# Side-chain changes in a minibinder against a Sphingobacterium glutaredoxin family protein

The binder covered a mixed surface on a glutaredoxin family protein from Sphingobacterium. Exposed proline, phenylalanine and valine side chains lay between an acidic stretch and several lysines and arginines, mostly on loops and a short helix.

Target sequence: MARIIKFEKNDCVPCAQVSAYLDNKGVSYETVNPFDEPELAVKFKVRTVPTVIVLEGEEVKHRVIGFKPQELDEAISQ

Starting binder, 89 residues: QPISRRLLRLLVMAITLAGQFGRGQREQIRRARVRVFRRVRRAGYRSERTVRRLFLRVLRAMDDPDDEEYDIELNEEVADEALEEVYGQ

Modelled complex:
């Protein structure tokens, strides 16, 4: 089962666009603020928000940097 | 040497707040870094050399070779400038 993590922060327009897109698709995901969870930002090499990480076990299967609907569709279709 | 969670939060903040800016926005990257490095110094981390070494370690640990838009050399240069502004007298 794939685990989906969206890295975000407050007052971030493209972060809100990603959330709206995933919510409209009915996708379940975790949200992480890299300032609250800096170890996760380092572990997953997240240098900007929004970034969506899709995990299969411990493996990063997809990484979508920014608001990119086609890449998001590809990441969530698995 | 392990990095305290308090310092790590600030170093990651310096990276991710500047991460929205591209290579043509060098000054915006620098200003975002200055803002955060001032917080680092106010939090009691007064050694520029130590902060620089730990920041560059975190920056390189977060290097993703698949991210072609991120210019790590530019970001290292801008960090040096920002640290000099905050810690230089």
């Amino acid at each position: 089962m794939a685990r989906i993590i969206k890295f975000e922060k407050n007052d971030c327009v493209p972060c809100a666009q990603v959330s709206a897109y995933l919510d409209n698709k009915g996708v379940s995901y975790e949200t992480v603020n890299p300032f609250d969870e800096p170890e996760l930002a380092v572990k997953f090499k997240v240098r900007t928000v929004p970034t969506v990480i899709v995990l299969e076990g411990e493996e990063v299967k997809h990484r979508v940097i920014g608001f990119k609907p086609q890449e998001l569709d590809e990441a969530i279709s698995q | 040497q392990p990095i305290s969670r308090r310092l790590l939060r600030l170093l990651v903040m310096a990276i991710t707040l500047a991460g929205q800016f591209g290579r043509g926005q060098r000054e915006q990257i620098r200003r975002a870094r200055v803002r955060v490095f001032r917080r680092v110094r106010r939090a009691g981390y007064r050694s520029e050399r130590t902060v620089r070494r730990l920041f560059l370690r975190v920056l390189r640990a977060m290097d993703d070779p698949d991210d072609e838009e991120y210019d790590i050399e530019l970001n290292e240069e801008v960090a040096d400038e920002a640290l000099e502004e905050v810690y230089g007298q």

The binder's first helix ran across target Pro34, Phe35 and Pro38, while its third helix and the following loop met target Val42, Lys45 and Arg47. All structures and binding outcomes were computed predictions, not measurements. Each candidate was made from and compared with the baseline, the best design up to that point. Changes always refer to the binder.

## The binder's loop and the positions outside the interface

Should D67Q+Y70W be adopted, the model predicted, the target would be held far more weakly. In the binder's loop, Asp67 had formed a salt bridge with target Arg47 and touched Ile65, while Tyr70 lay against the same arginine. The candidate had no reliable bound pose. Glutamine removes the negative charge and tryptophan needs more room, so either could have been responsible.

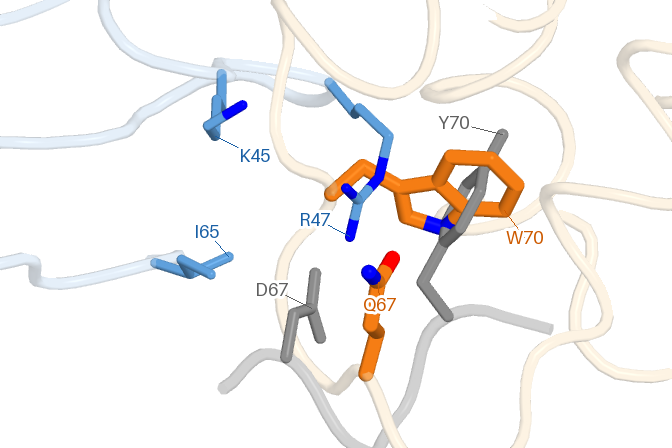
D67Q+Y70W laid onto the earlier design's pose near target Lys45, Arg47 and Ile65, with old side chains gray, new ones orange and target residues blue. Throughout, dashed lines are the polar contacts of just the one model drawn; only those that persist from model to model count as bonds in the text.

Carrying Q28L+L54N, the binder was predicted to bind about as well as the baseline. These positions, in its second and third helices, made no lasting contact with the target before or after, which probably explained the indifference. The starting design remained the baseline.

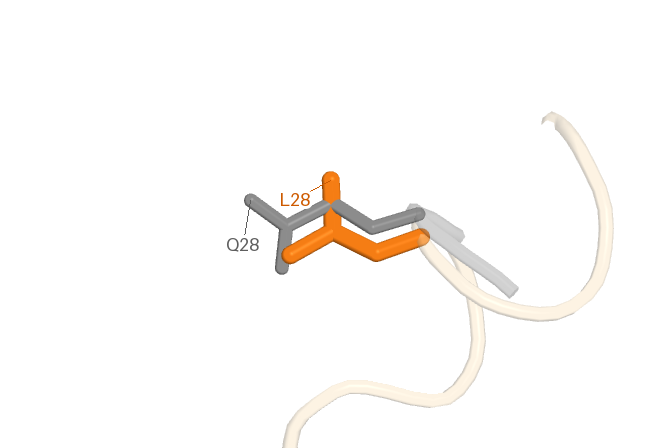
Q28L, with no target residue close enough to be drawn.

## The first helix and the surface around target Phe35

The model estimated that T16V boosted binding. Binder Thr16 had rested on target Pro34 and Arg47; valine kept both and also reached Phe35, Thr48 and Val49. Valine has nearly the shape of threonine, with a methyl replacing the hydroxyl, and probably suited this largely nonpolar spot better. Elsewhere, binder Arg9 shifted its packing from target Pro38 to Phe35, and binder Asp64 left target Lys45. This candidate became the baseline.

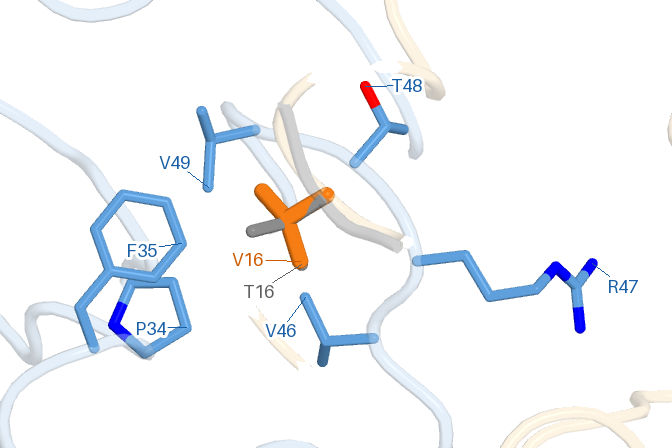
T16V among target Pro34, Phe35, Arg47, Thr48 and Val49.

R9H was evaluated next and gave a much looser predicted binder. Binder Arg9 had lain against target Phe35 and hydrogen-bonded to its backbone, whereas histidine found no stable partner. Binder Val12 also lost target Pro34, and binder Val16 lost Val49. Shorter and mostly uncharged, histidine was probably a poor match for a site beside the target's acidic Asp36.

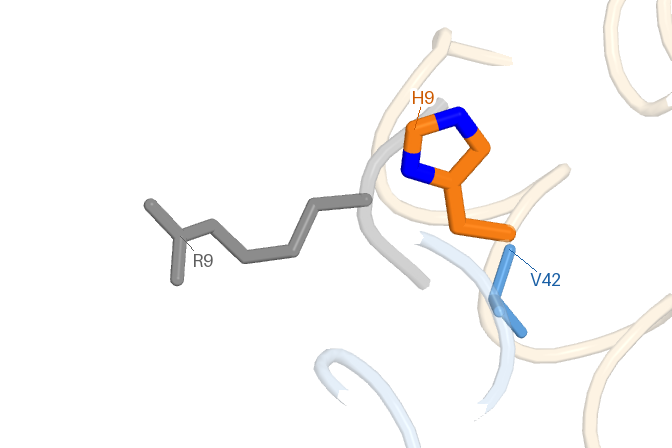
R9H, with the old binder laid onto the new pose and target Val42 drawn.

For the R9A+V16I candidate, the modelled interface bound far worse. No dependable pose emerged to replace the contacts of binder Arg9 with target Phe35, or of binder Val16 with the patch around Pro34 and Val49. Alanine gave up reach and charge, and isoleucine may have crowded a snug site, but their effects could not be separated.

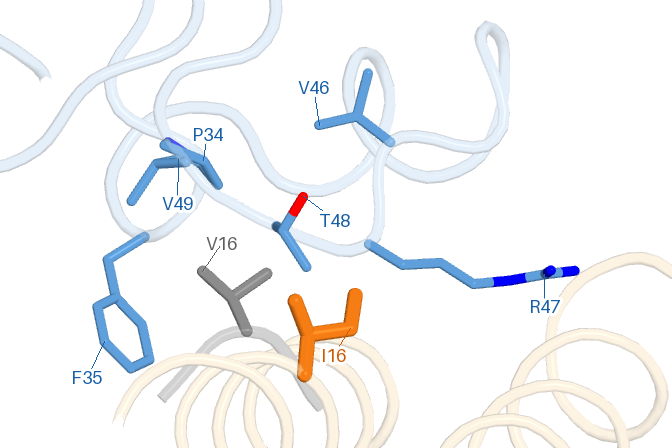
V16I beside target Pro34, Phe35, Arg47, Thr48 and Val49.

## The flanks of the site, from target Pro38 to Arg63

In the I15V+A61L candidate, predicted recognition of the target was essentially intact. Valine lay against target Arg47 as binder Ile15 had. In the third helix, Leu61 kept the backbone hydrogen bond from Ala61 to target Lys45 and added contact with Val42, while binder Asp64 regained Lys45. These additions brought no net benefit, and the pair was not retained.

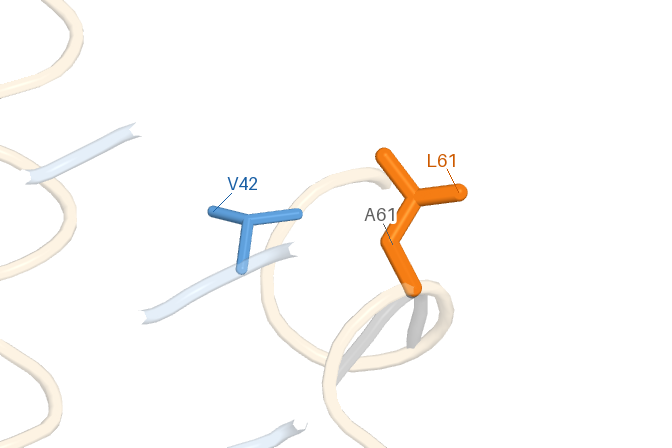
A61L next to target Val42.

With R9K+D63V, the target was expected to be held about equally tightly. Binder Lys9 rested on target Pro38, giving up the arginine's contacts with Phe35. In the loop, Val63 packed against target Arg47, which Asp63 had only grazed, and binder Asp64 traded its salt bridge with target Arg63 for contact with Lys45. Lysine's length and charge may have stood in for arginine, although the valine could have offset a loss. The baseline was unchanged.

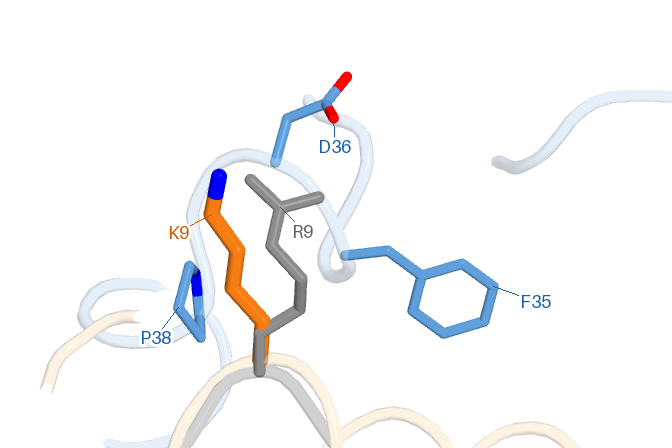
R9K near target Phe35, Asp36 and Pro38.

Carrying D63E alone, the binder was probably no different from the baseline in affinity. Like the aspartate, binder Glu63 only brushed target Lys45 and Arg47. The longer side chain preserved the charge without forming a new salt bridge, and it was not kept.

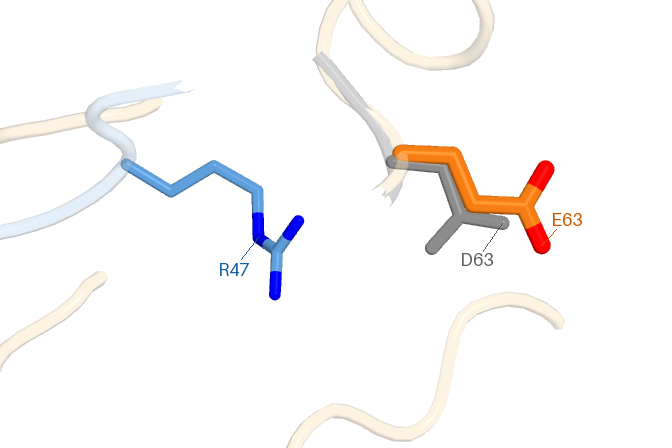
D63E near target Arg47.

The model estimated that L8W+V12W sharply diminished binding. Binder Leu8 had covered target Pro38 and Glu39, and Val12, a helical turn along, had sat against Pro34 and Pro38. With both tryptophans, the binder could not be placed with confidence. The rigid prolines probably left too little room for this much added bulk, though neither change was tested alone.

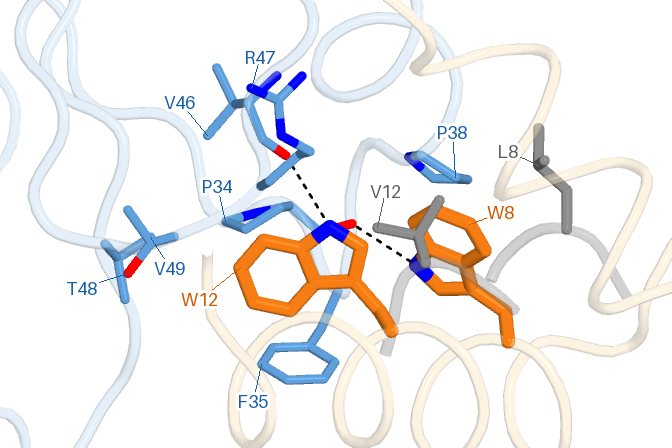
L8W+V12W near target Pro34, Phe35, Pro38 and Arg47.

R33Y+D64L produced a tighter predicted binder than the baseline. Position 33, in the binder's second helix, had no lasting target contact in either form. In the loop, Leu64 exchanged the aspartate's salt bridge with target Arg63 for packing on Lys45 and Arg63, whose long carbon stems can accommodate a nonpolar neighbor.

Binder Gln20 also gained packing and a hydrogen bond to the backbone at target Val49, and binder Asp63 formed a salt bridge with Arg47, although binder Met62 lost its backbone hydrogen bond to that arginine. The leucine was the more plausible cause, but no candidate isolated it. Both changes entered the baseline.

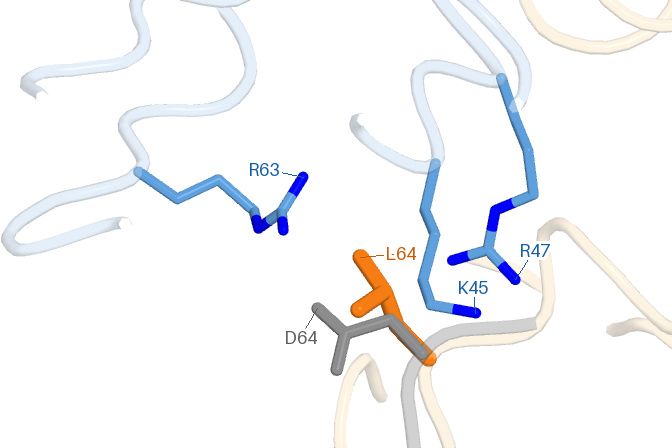
D64L beside target Lys45, Arg47 and Arg63.

## The far end of the first helix and its neighbors

For the L17M candidate, the interface was predicted to bind no differently. Methionine, similar in size and also hydrophobic, lay against target Lys9 and Phe35 as binder Leu17 had. Binder Gln20 stopped packing on target Val49 at no evident cost. Leucine was retained.

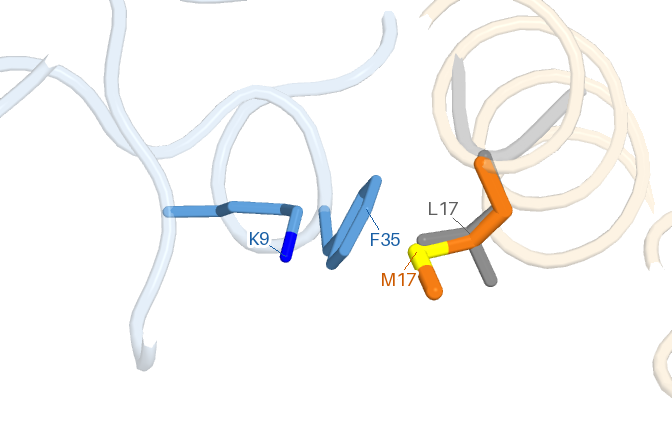
L17M against target Lys9 and Phe35.

In the M13K+G19L candidate, computed recognition was far poorer. Binder Lys13 still touched target Phe35, but brought a charge to a spot held by nonpolar methionine. Binder Gly19 had made a backbone hydrogen bond to target Thr48; leucine lost it and leaned on Arg47. Binder Val12 and Val16 both left target Pro34, and Val16 also left Val49. Added bulk at position 19 may have displaced the helix, although the lysine could also have contributed.

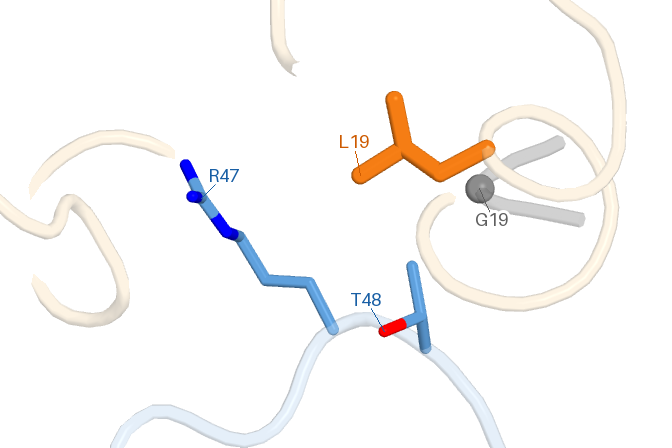
G19L beside target Arg47 and Thr48.

With R9A+L17W, the target was expected to be held more weakly. Binder Ala9 touched target Pro38 but lacked the arginine's contacts with Phe35 and its salt bridge, in this baseline, to Asp36. Binder Trp17 kept target Phe35 but lost Lys9. Binder Val16 left Pro34 and binder Gln20 left Val49, losses that a new salt bridge from binder Arg5 to target Glu37 apparently did not repay. The result fitted a preference for a long, basic residue at position 9 without proving it.

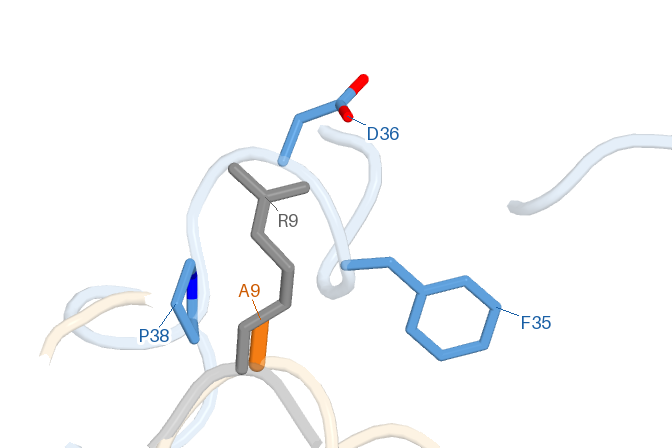
R9A near target Phe35, Asp36 and Pro38.

Carrying I15L, the binder was probably weaker than the baseline. Binder Ile15 had packed against target Arg47, which leucine hardly reached. Binder Asp63 lost its salt bridge to that arginine and binder Gln20 its packing on Val49, though binder Met62 recovered its backbone hydrogen bond. Since valine had kept the Arg47 contact, branching close to the backbone seemed to matter more than size.

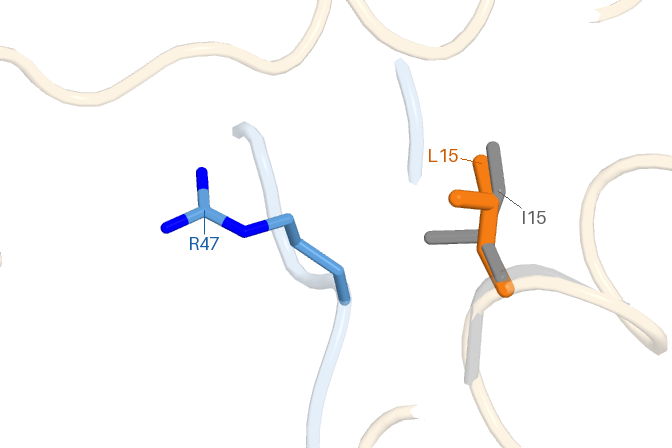
I15L beside target Arg47.

The model estimated that V16Y+E69I greatly diminished binding. Binder Tyr16 kept target Phe35 but exchanged Pro34, Arg47 and Val49 for Lys9 and Thr48, while binder Leu17 lost its hold on Lys9 and Phe35. Binder Val12 slid from Pro34 to Phe35, suggesting that the ring did not fit the valine's site. In the loop, Ile69 also forfeited the salt bridge from Glu69 to target Lys68, so either change could have been costly.

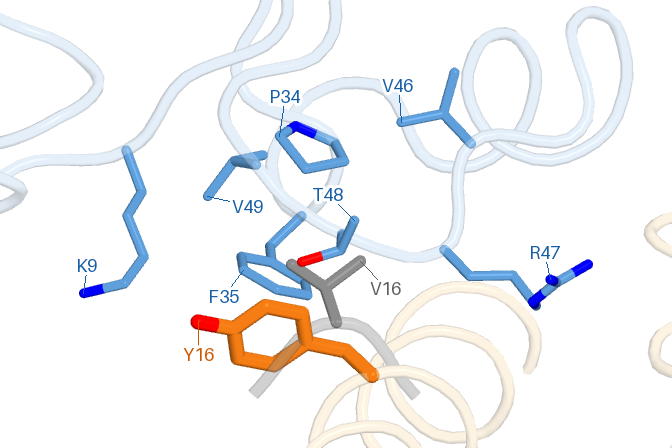
V16Y among target Lys9, Pro34, Phe35, Arg47, Thr48 and Val49.

## The third helix at target Val42

A61W gave a much looser predicted binder than the baseline. The tryptophan touched target Val42, but the backbone hydrogen bond from binder Ala61 to target Lys45 disappeared. Binder Leu64 gained contact with target Arg47, while binder Leu17 left Lys9 and binder Gln20 stopped packing on Val49. Leucine had preserved the hydrogen bond, so the larger ring probably pushed the binder out of position.

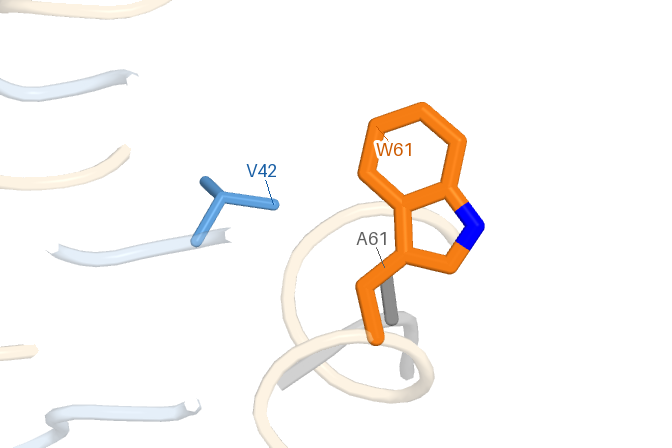
A61W next to target Val42.

## What the target wants from a binder

The best design carried T16V+R33Y+D64L and was predicted to bind far better than the starting design, with a confidently modelled interface.

Final binder: QPISRRLLRLLVMAIVLAGQFGRGQREQIRRAYVRVFRRVRRAGYRSERTVRRLFLRVLRAMDLPDDEEYDIELNEEVADEALEEVYGQ

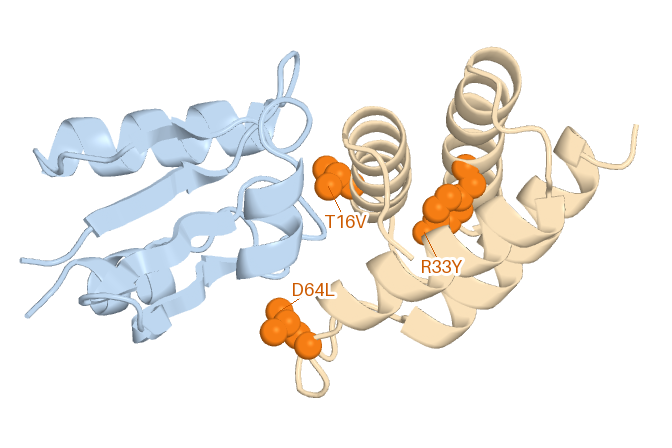
The whole final complex, with the target pale blue, the binder pale orange and side chains that differ from the start as orange spheres.

The predictions favored a compact hydrophobic face on the binder's first helix, set against the target's Pro34, Phe35 and Pro38. Valine at position 16 had the most direct support, flanked by Leu8, Val12, Met13 and leucine or methionine at 17. Position 15 suited a β-branched residue against target Arg47, and position 9 a long, basic side chain near Phe35 and Asp36. Binder Arg5 paired with target Glu39, while Gly19 and Gln20 hydrogen-bonded to target Thr48 and Val49.

On the other side, the favored design placed Ala61 and Met62 against the target's Ala41 to Arg47 stretch. Its loop surrounded target Arg47 with Asp63, Asp67 and Tyr70, paired Glu69 with target Lys68, and laid Leu64 along target Lys45 and Arg63.

The predictions disfavored histidine at position 9, leucine at 15 and tryptophan at 61. With less certainty, because the changes came in pairs, they also argued against alanine at 9, lysine at 13, added bulk at 8, 12, 16, 17, 19 or 70, and loss of the negative charge at 67 or 69.